User: Which surface of the cyanobacterial flagellar protein FlgN does this 63-residue minibinder cover?

Target: MARLPAETLRSIFNLQQQLLEQIDEARAVEFVLLEQFGETEETISELDELQSIRERADSYYSRFYVTLRRIYDAQPVASRDMLELLNRSMNEATAALAATTANVREIKSNWNLL

Starting binder: VLEEVLTPPRISRFLRKLRRAIRRGGPEAIEEVIAEFVDEVAPDLEFYIEQMRIYYGPDYLNQ

This is the structural model for those sequences.
């Protein structure tokens, strides 16, 4: 069988939940920034940064979706290389979440949106 | 592969930044926009190419 350990699968779904929450947070900050200040020379770089954050989170979310399906679709067992790719993706997504969380917090602070 | 990497939002943002650089920034700004786009796309492309090579085998790209 090619299935993952239950704890590993829960960790991946938890990462996907955090990625969706990051997308929501970035979108909410983008909305407030536009509502309060509009699209100006001062806000345009922050709006672009927030869009980049959402795209990065979406990218890792999609990576997990594709990788999980390839693992569960494999027989008789999942590829060792695919399992290594998954583990690498988990580490990368964790680091990206930490970085983008800090970035969103900085934007909110700089524009007094806290 | 290309659809997962070159998404409409990513393309739209790139083109918007590129148009701004052409109108206001000149050659150095244009180069920076292109470099930023390549840096954003390359890791995703590498991931999906590696994933497909693992799943379909080393001859996937020679089909």
């Amino acid at each position: 069988m090619a299935r993952l350990p239950a704890e590993t699968l829960r960790s991946i779904f938890n990462l996907q939940q955090q990625l969706l929450e990051q997308i929501d947070e970035a979108r909410a900050v983008e909305f407030v920034l536009l509502e309060q200040f509009g699209e100006t020379e001062e806000t345009i770089s922050e709006l672009d940064e927030l869009q980049s954050i959402r795209e990065r989170a979406d990218s890792y979310y999609s990576r997990f979706y594709v990788t999980l399906r390839r693992i569960y679709d494999a027989q008789p067992v999942a590829s060792r290389d695919m399992l290594e790719l998954l583990n690498r993706s988990m580490n990368e997504a964790t680091a990206a979440l930490a970085a983008t969380t800090a970035n969103v917090r900085e934007i909110k602070s700089n524009w007094n949106l806290l | 592969v290309l659809e997962e990497v070159l998404t409409p939002p990513r393309i739209s943002r790139f083109l918007r930044k590129l148009r701004r650089a052409i109108r206001r920034g000149g050659p150095e700004a244009i180069e920076e926009v292109i470099a930023e786009f390549v840096d954003e796309v390359a890791p995703d492309l590498e991931f999906y190419i590696e994933q497909m090579r693992i799943y379909y085998g080393p001859d996937y790209l020679n089909q």

Advisor: It covers a mostly helical face. Binder helix 1 meets an acidic stretch including target Glu41, Asp48 and Glu55. Helix 2 lies where target Arg63, Arg70 and Arg88 accompany the nonpolar Val66, Met82 and Leu85. All structures and binding effects here are computed, not measured.

User: In helix 2, binder Gln51 rests against target Met82 and Leu85. True or false: Q51N makes binding less tight.

Advisor: False; predicted binding is tighter. Asn51 keeps both contacts and hydrogen-bonds to target Thr67 and Arg70, so the shorter amide seems better placed. This becomes the working design.

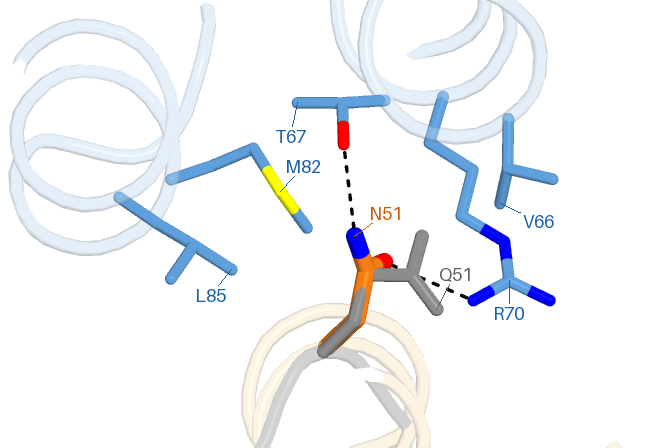
Q51N is shown with the old side chain gray, the new one orange, and target Thr67, Arg70, Met82 and Leu85 blue. Only one of the repeated predictions is pictured each time, with dashes for its possible hydrogen bonds; the discussion ignores those that don't recur across predictions.

User: Binder Pro9, in helix 1, grazes target Glu55. How does P9E affect the bound state?

Advisor: The modelled state is about as stable, so Pro9 stays. Glu9 contacts target Gln51 and pairs with Arg54, but repulsion from Glu55 may cancel the benefit.

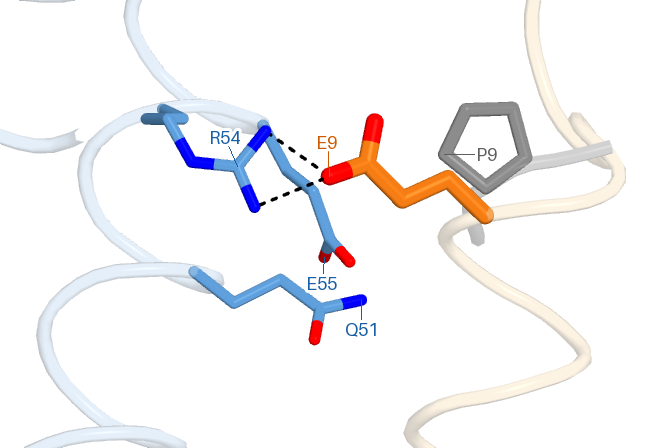
P9E is shown beside target Gln51, Arg54 and Glu55.

User: Binder Phe47, in helix 2, lies against target Arg63 and Leu85. Should I expect F47E to boost binding?

Advisor: No, expect a steep decline. The variant cannot be placed reliably, so its contacts are unknown. A carboxylate probably substitutes poorly for a ring covering nonpolar surface. Phe47 stays.

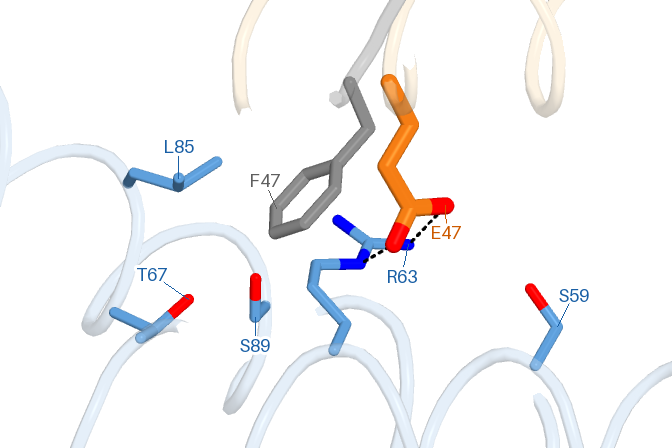
F47E is shown near target Arg63 and Leu85.

User: Binder Pro43, in helix 2, hardly reaches target Arg63. Would P43W leave binding unaffected?

Advisor: Yes, essentially, in the prediction. Trp43 spreads over target Arg56, Ser59, Tyr60 and Arg63, with a backbone hydrogen bond to the last. The contacts don't explain the lack of gain, and the working design keeps Pro43.

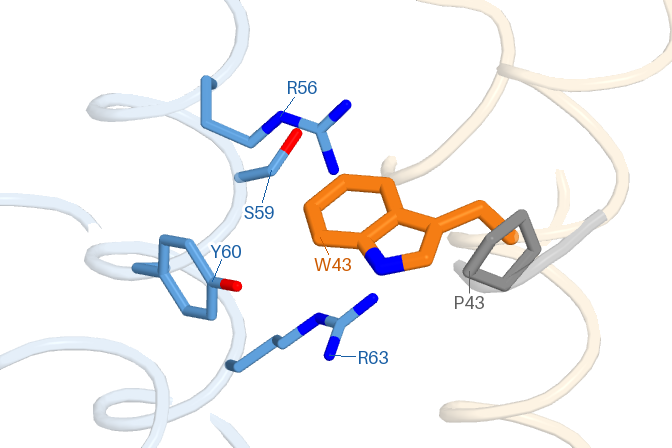
P43W is shown with target Arg56, Ser59, Tyr60 and Arg63.

User: Binder Met52, in helix 2, just brushes target Arg70. Does M52N make the association less stable?

Advisor: Yes, it is predicted to be far less stable. No dependable bound arrangement emerges, and methionine's slight contact doesn't explain so large a loss. The mutation is dropped.

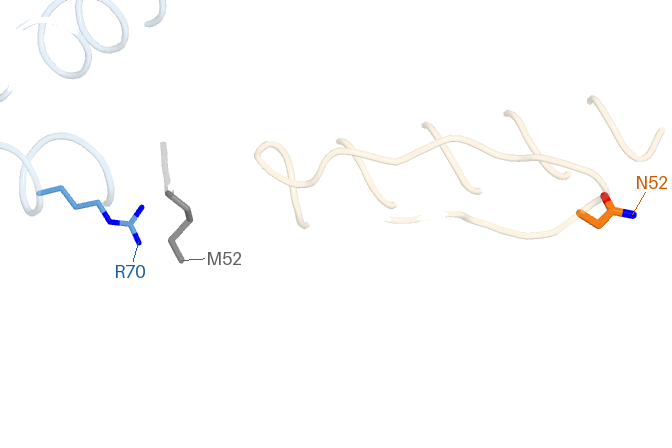
M52N is overlaid on the earlier design's pose beside target Arg70.

User: Binder Glu4, in a loop, has no lasting target contact. True or false: the E4Y variant binds less tightly than the working design.

Advisor: False; it is predicted to bind more tightly. Tyr4 settles against target Ser62 and Val66, plausibly extending the packed interface, although binder Arg13 loses some packing. E4Y is carried forward.

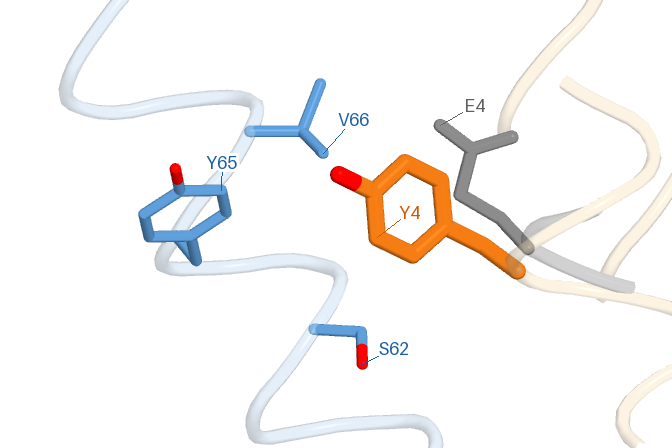
E4Y is shown with target Ser62, Tyr65 and Val66.

User: Binder Tyr48, in helix 2, touches target Arg63 and Val66 and hydrogen-bonds to the Arg63 backbone. How would you characterise the impact of Y48W?

Advisor: The modelled complex is destabilised. Trp48 contacts target Ser62, Arg63 and Val66 without that hydrogen bond, and binder Tyr4 loses touch with Ser62. The missing hydroxyl or added bulk may be responsible. Tyr48 stays.

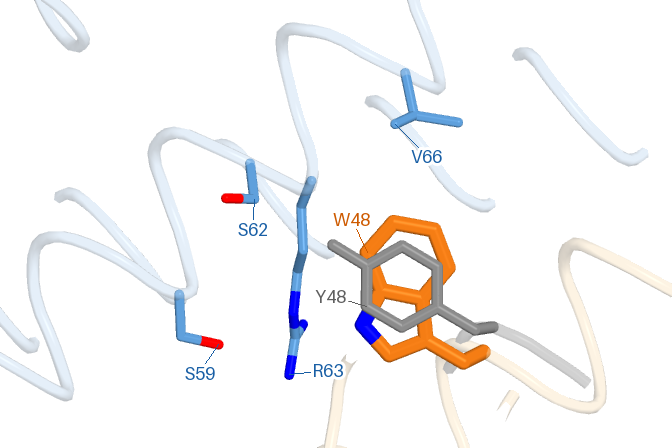
Y48W is shown among target Ser59, Ser62, Arg63 and Val66.

User: Binder Pro9 skims target Arg54 and Glu55, while binder Pro43 and Met52 skim Arg63 and Arg70 respectively. Should I expect a boost from P9E/P43W/M52D?

Advisor: Yes, a boost is predicted, and all three join the working design. Asp52 forms a salt bridge with target Arg70, Trp43 repeats its earlier contacts, and Glu9 makes little contact. Binder Arg10 also gains a hydrogen bond to target Ser59. The new charge pair is a plausible contributor, but this round isolates no single mutation.

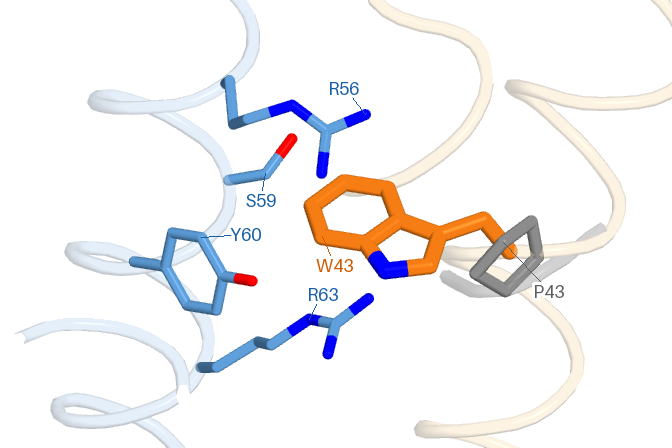
P43W is shown against target Arg56, Ser59, Y60 and Arg63.

User: Given that bond from helix 1 to target Ser59, is it true that R10N would leave binding unaffected?

Advisor: No, predicted binding drops. Asn10 only grazes target Gln51 and Glu55, apparently too short to reach Ser59. Salt bridges along helix 1 also rearrange, which may contribute. Arg10 stays.

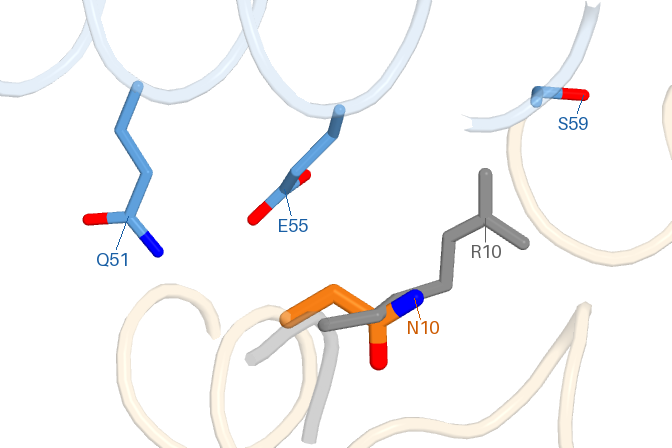
R10N is shown near target Gln51, Glu55 and Ser59.

User: Binder Tyr4 touches target Ser62 and Val66, and binder Asn51 bonds to Thr67 and Arg70. Ile54, in binder helix 2, meets target Asp81, Met82 and Leu85. Does Y4E/N51L/I54A make the association less stable?

Advisor: Yes, computed stability falls, so none is kept. Glu4 makes little contact, and Leu51 packs without asparagine's hydrogen bonds. Ala54 loses target Leu85 while gaining a backbone hydrogen bond to Ser79. Any of these losses could matter.

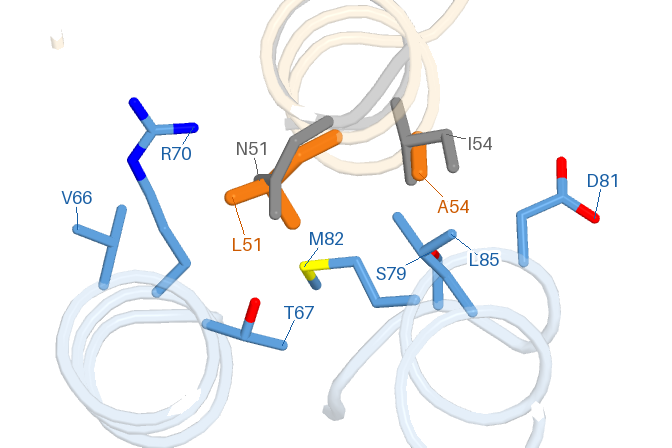
N51L/I54A is shown with target Thr67, Arg70, Ser79, Asp81, Met82 and Leu85.

User: Binder Glu32, in helix 2, has no persistent target partner. True or false: E32A loosens binding.

Advisor: False; predicted binding is roughly equal. Ala32 has no steady partner either, suggesting that the position lies outside the interface. Glu32 stays.

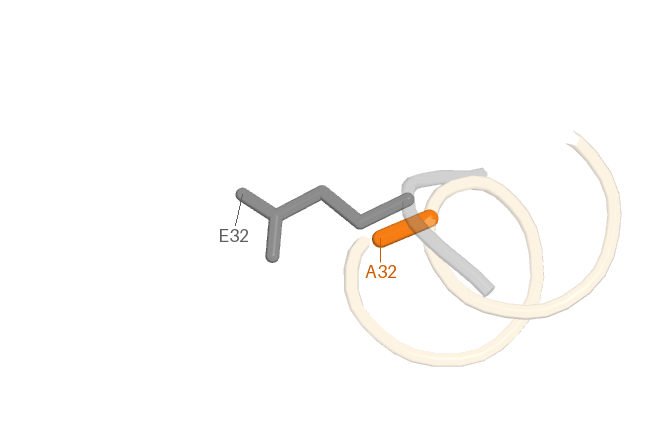
E32A is shown with no target residue close enough to draw.

User: Binder Arg20, in helix 1, pairs with target Glu39 and touches Ile44. In helix 2, Glu40 sits near target Glu55, and Phe47 covers target Arg63 and Leu85. What does R20W/E40H/F47D do to the bound state?

Advisor: It is strongly destabilised in the model, and the set is discarded. Trp20 lies along target Glu39, Thr40, Glu41 and Ile44, His40 has no steady contact, and Asp47 pairs with target Arg63. Losing the Phe47 ring is a likely cause given F47E, though it isn't isolated here.

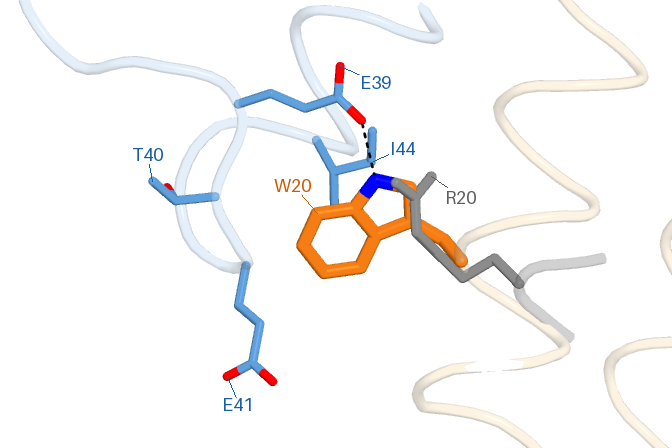
R20W is shown with target Glu39, Thr40, Glu41 and Ile44.

User: Binder Tyr4 sits on target Ser62 and Val66, while helix 2's Glu50 and Asp52 pair with target Arg88 and Arg70. Should Y4W/E50R/D52L boost binding?

Advisor: No, expect a large decline. Trp4 makes only glancing contact, Arg50 faces the like charge of target Arg88, and Leu52 merely leans on Arg70. Lost charge pairing and poorer packing may add up. The working design is unchanged.

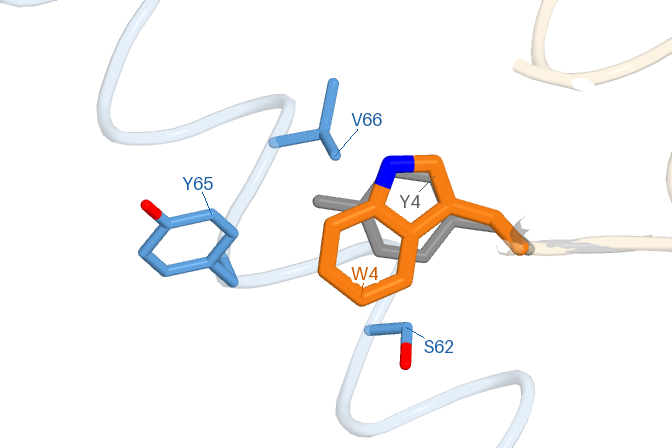
Y4W is shown beside target Ser62, Tyr65 and Val66.

User: Binder Trp43 covers the patch around target Tyr60, and binder Asn51 and Asp52 both engage target Arg70. Would W43P/N51E/D52M leave binding unaffected?

Advisor: No, predicted binding falls sharply, so these are dropped. Pro43 and Met52 scarcely reach the target. Glu51 pairs with target Arg70 but loses the Thr67 hydrogen bond. That new salt bridge apparently cannot offset the combined losses.

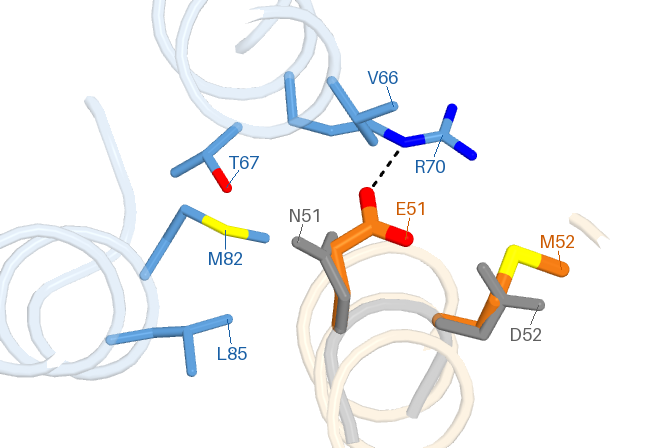
N51E/D52M is shown among target Val66, Thr67, Arg70, Met82 and Leu85.

User: Binder Arg20 contacts target Glu39 and Ile44. Does R20W alone make the association less stable?

Advisor: No, predicted stability is about the same, and Arg20 stays. Trp20 rests on both residues, perhaps trading a salt bridge for packing. This suggests that R20W/E40H/F47D suffers mainly from its other mutations.

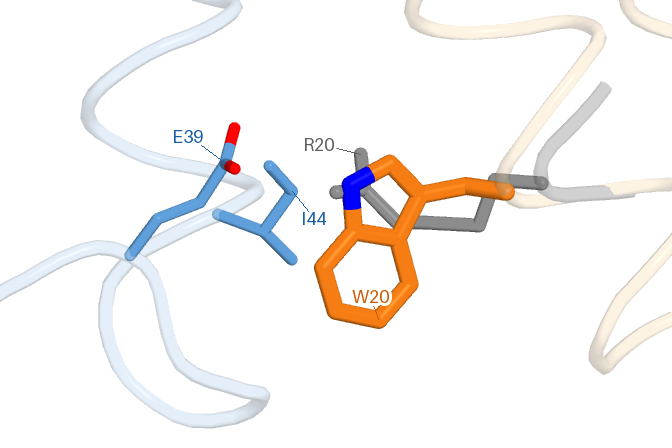
R20W is shown beside target Glu39 and Ile44.

User: Binder Asp52 has its salt bridge to target Arg70. True or false: D52L alone binds less tightly than the working design.

Advisor: True, predicted binding is weaker, so Asp52 stays. Leu52 touches target Arg70 but cannot complement its charge, which suggests that the salt bridge contributes.

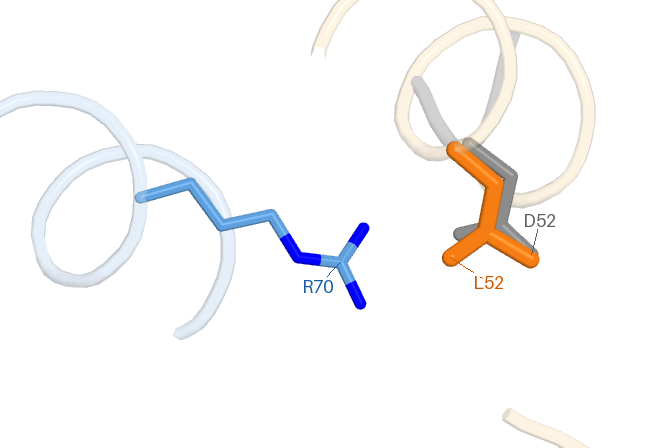
D52L is shown beside target Arg70.

User: Which design comes out best overall?

Advisor: The one carrying E4Y/P9E/P43W/Q51N/M52D. It is predicted to bind far better than the start, with a confidently modelled interface.

Final binder: VLEYVLTPERISRFLRKLRRAIRRGGPEAIEEVIAEFVDEVAWDLEFYIENDRIYYGPDYLNQ

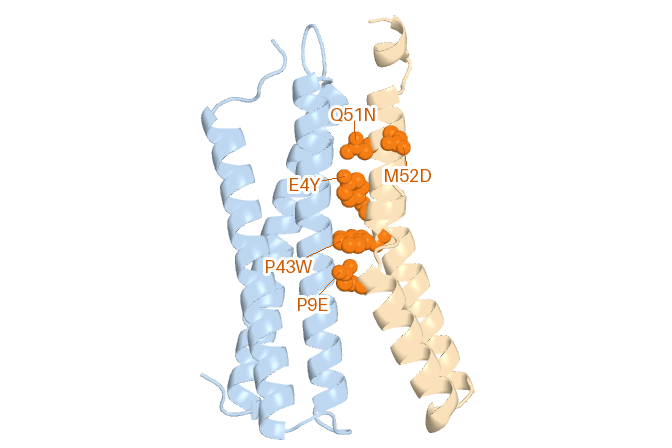
The whole final complex is shown with the target pale blue, the binder pale orange and the side chains that differ from the start as orange spheres.

User: What does this target want from a binder?

Advisor: The predictions favor a helix 2 that combines nonpolar packing with polar partners for the target's arginines. The clearest preferences are binder Phe47 against target Arg63 and Leu85, tyrosine over tryptophan at 48, a short amide at 51 for target Thr67 and Arg70, and aspartate at 52 for Arg70. Elsewhere on the binder, they favor Tyr4 over target Ser62 and Val66, and the long Arg10 reaching target Ser59.

Binder Asp44, Glu50, Ile54, Tyr55 and the other basic residues facing the acidic stretch suit their surroundings, but their individual value is unproven. Glu9 and Trp43 bring no clear predicted gain alone, and positions 20 and 32 tolerate the mutations tried. The predictions argue against an acid at binder position 47, asparagine at 10 or 52, leucine at 52 and, less certainly, a positive charge at 50 facing target Arg88.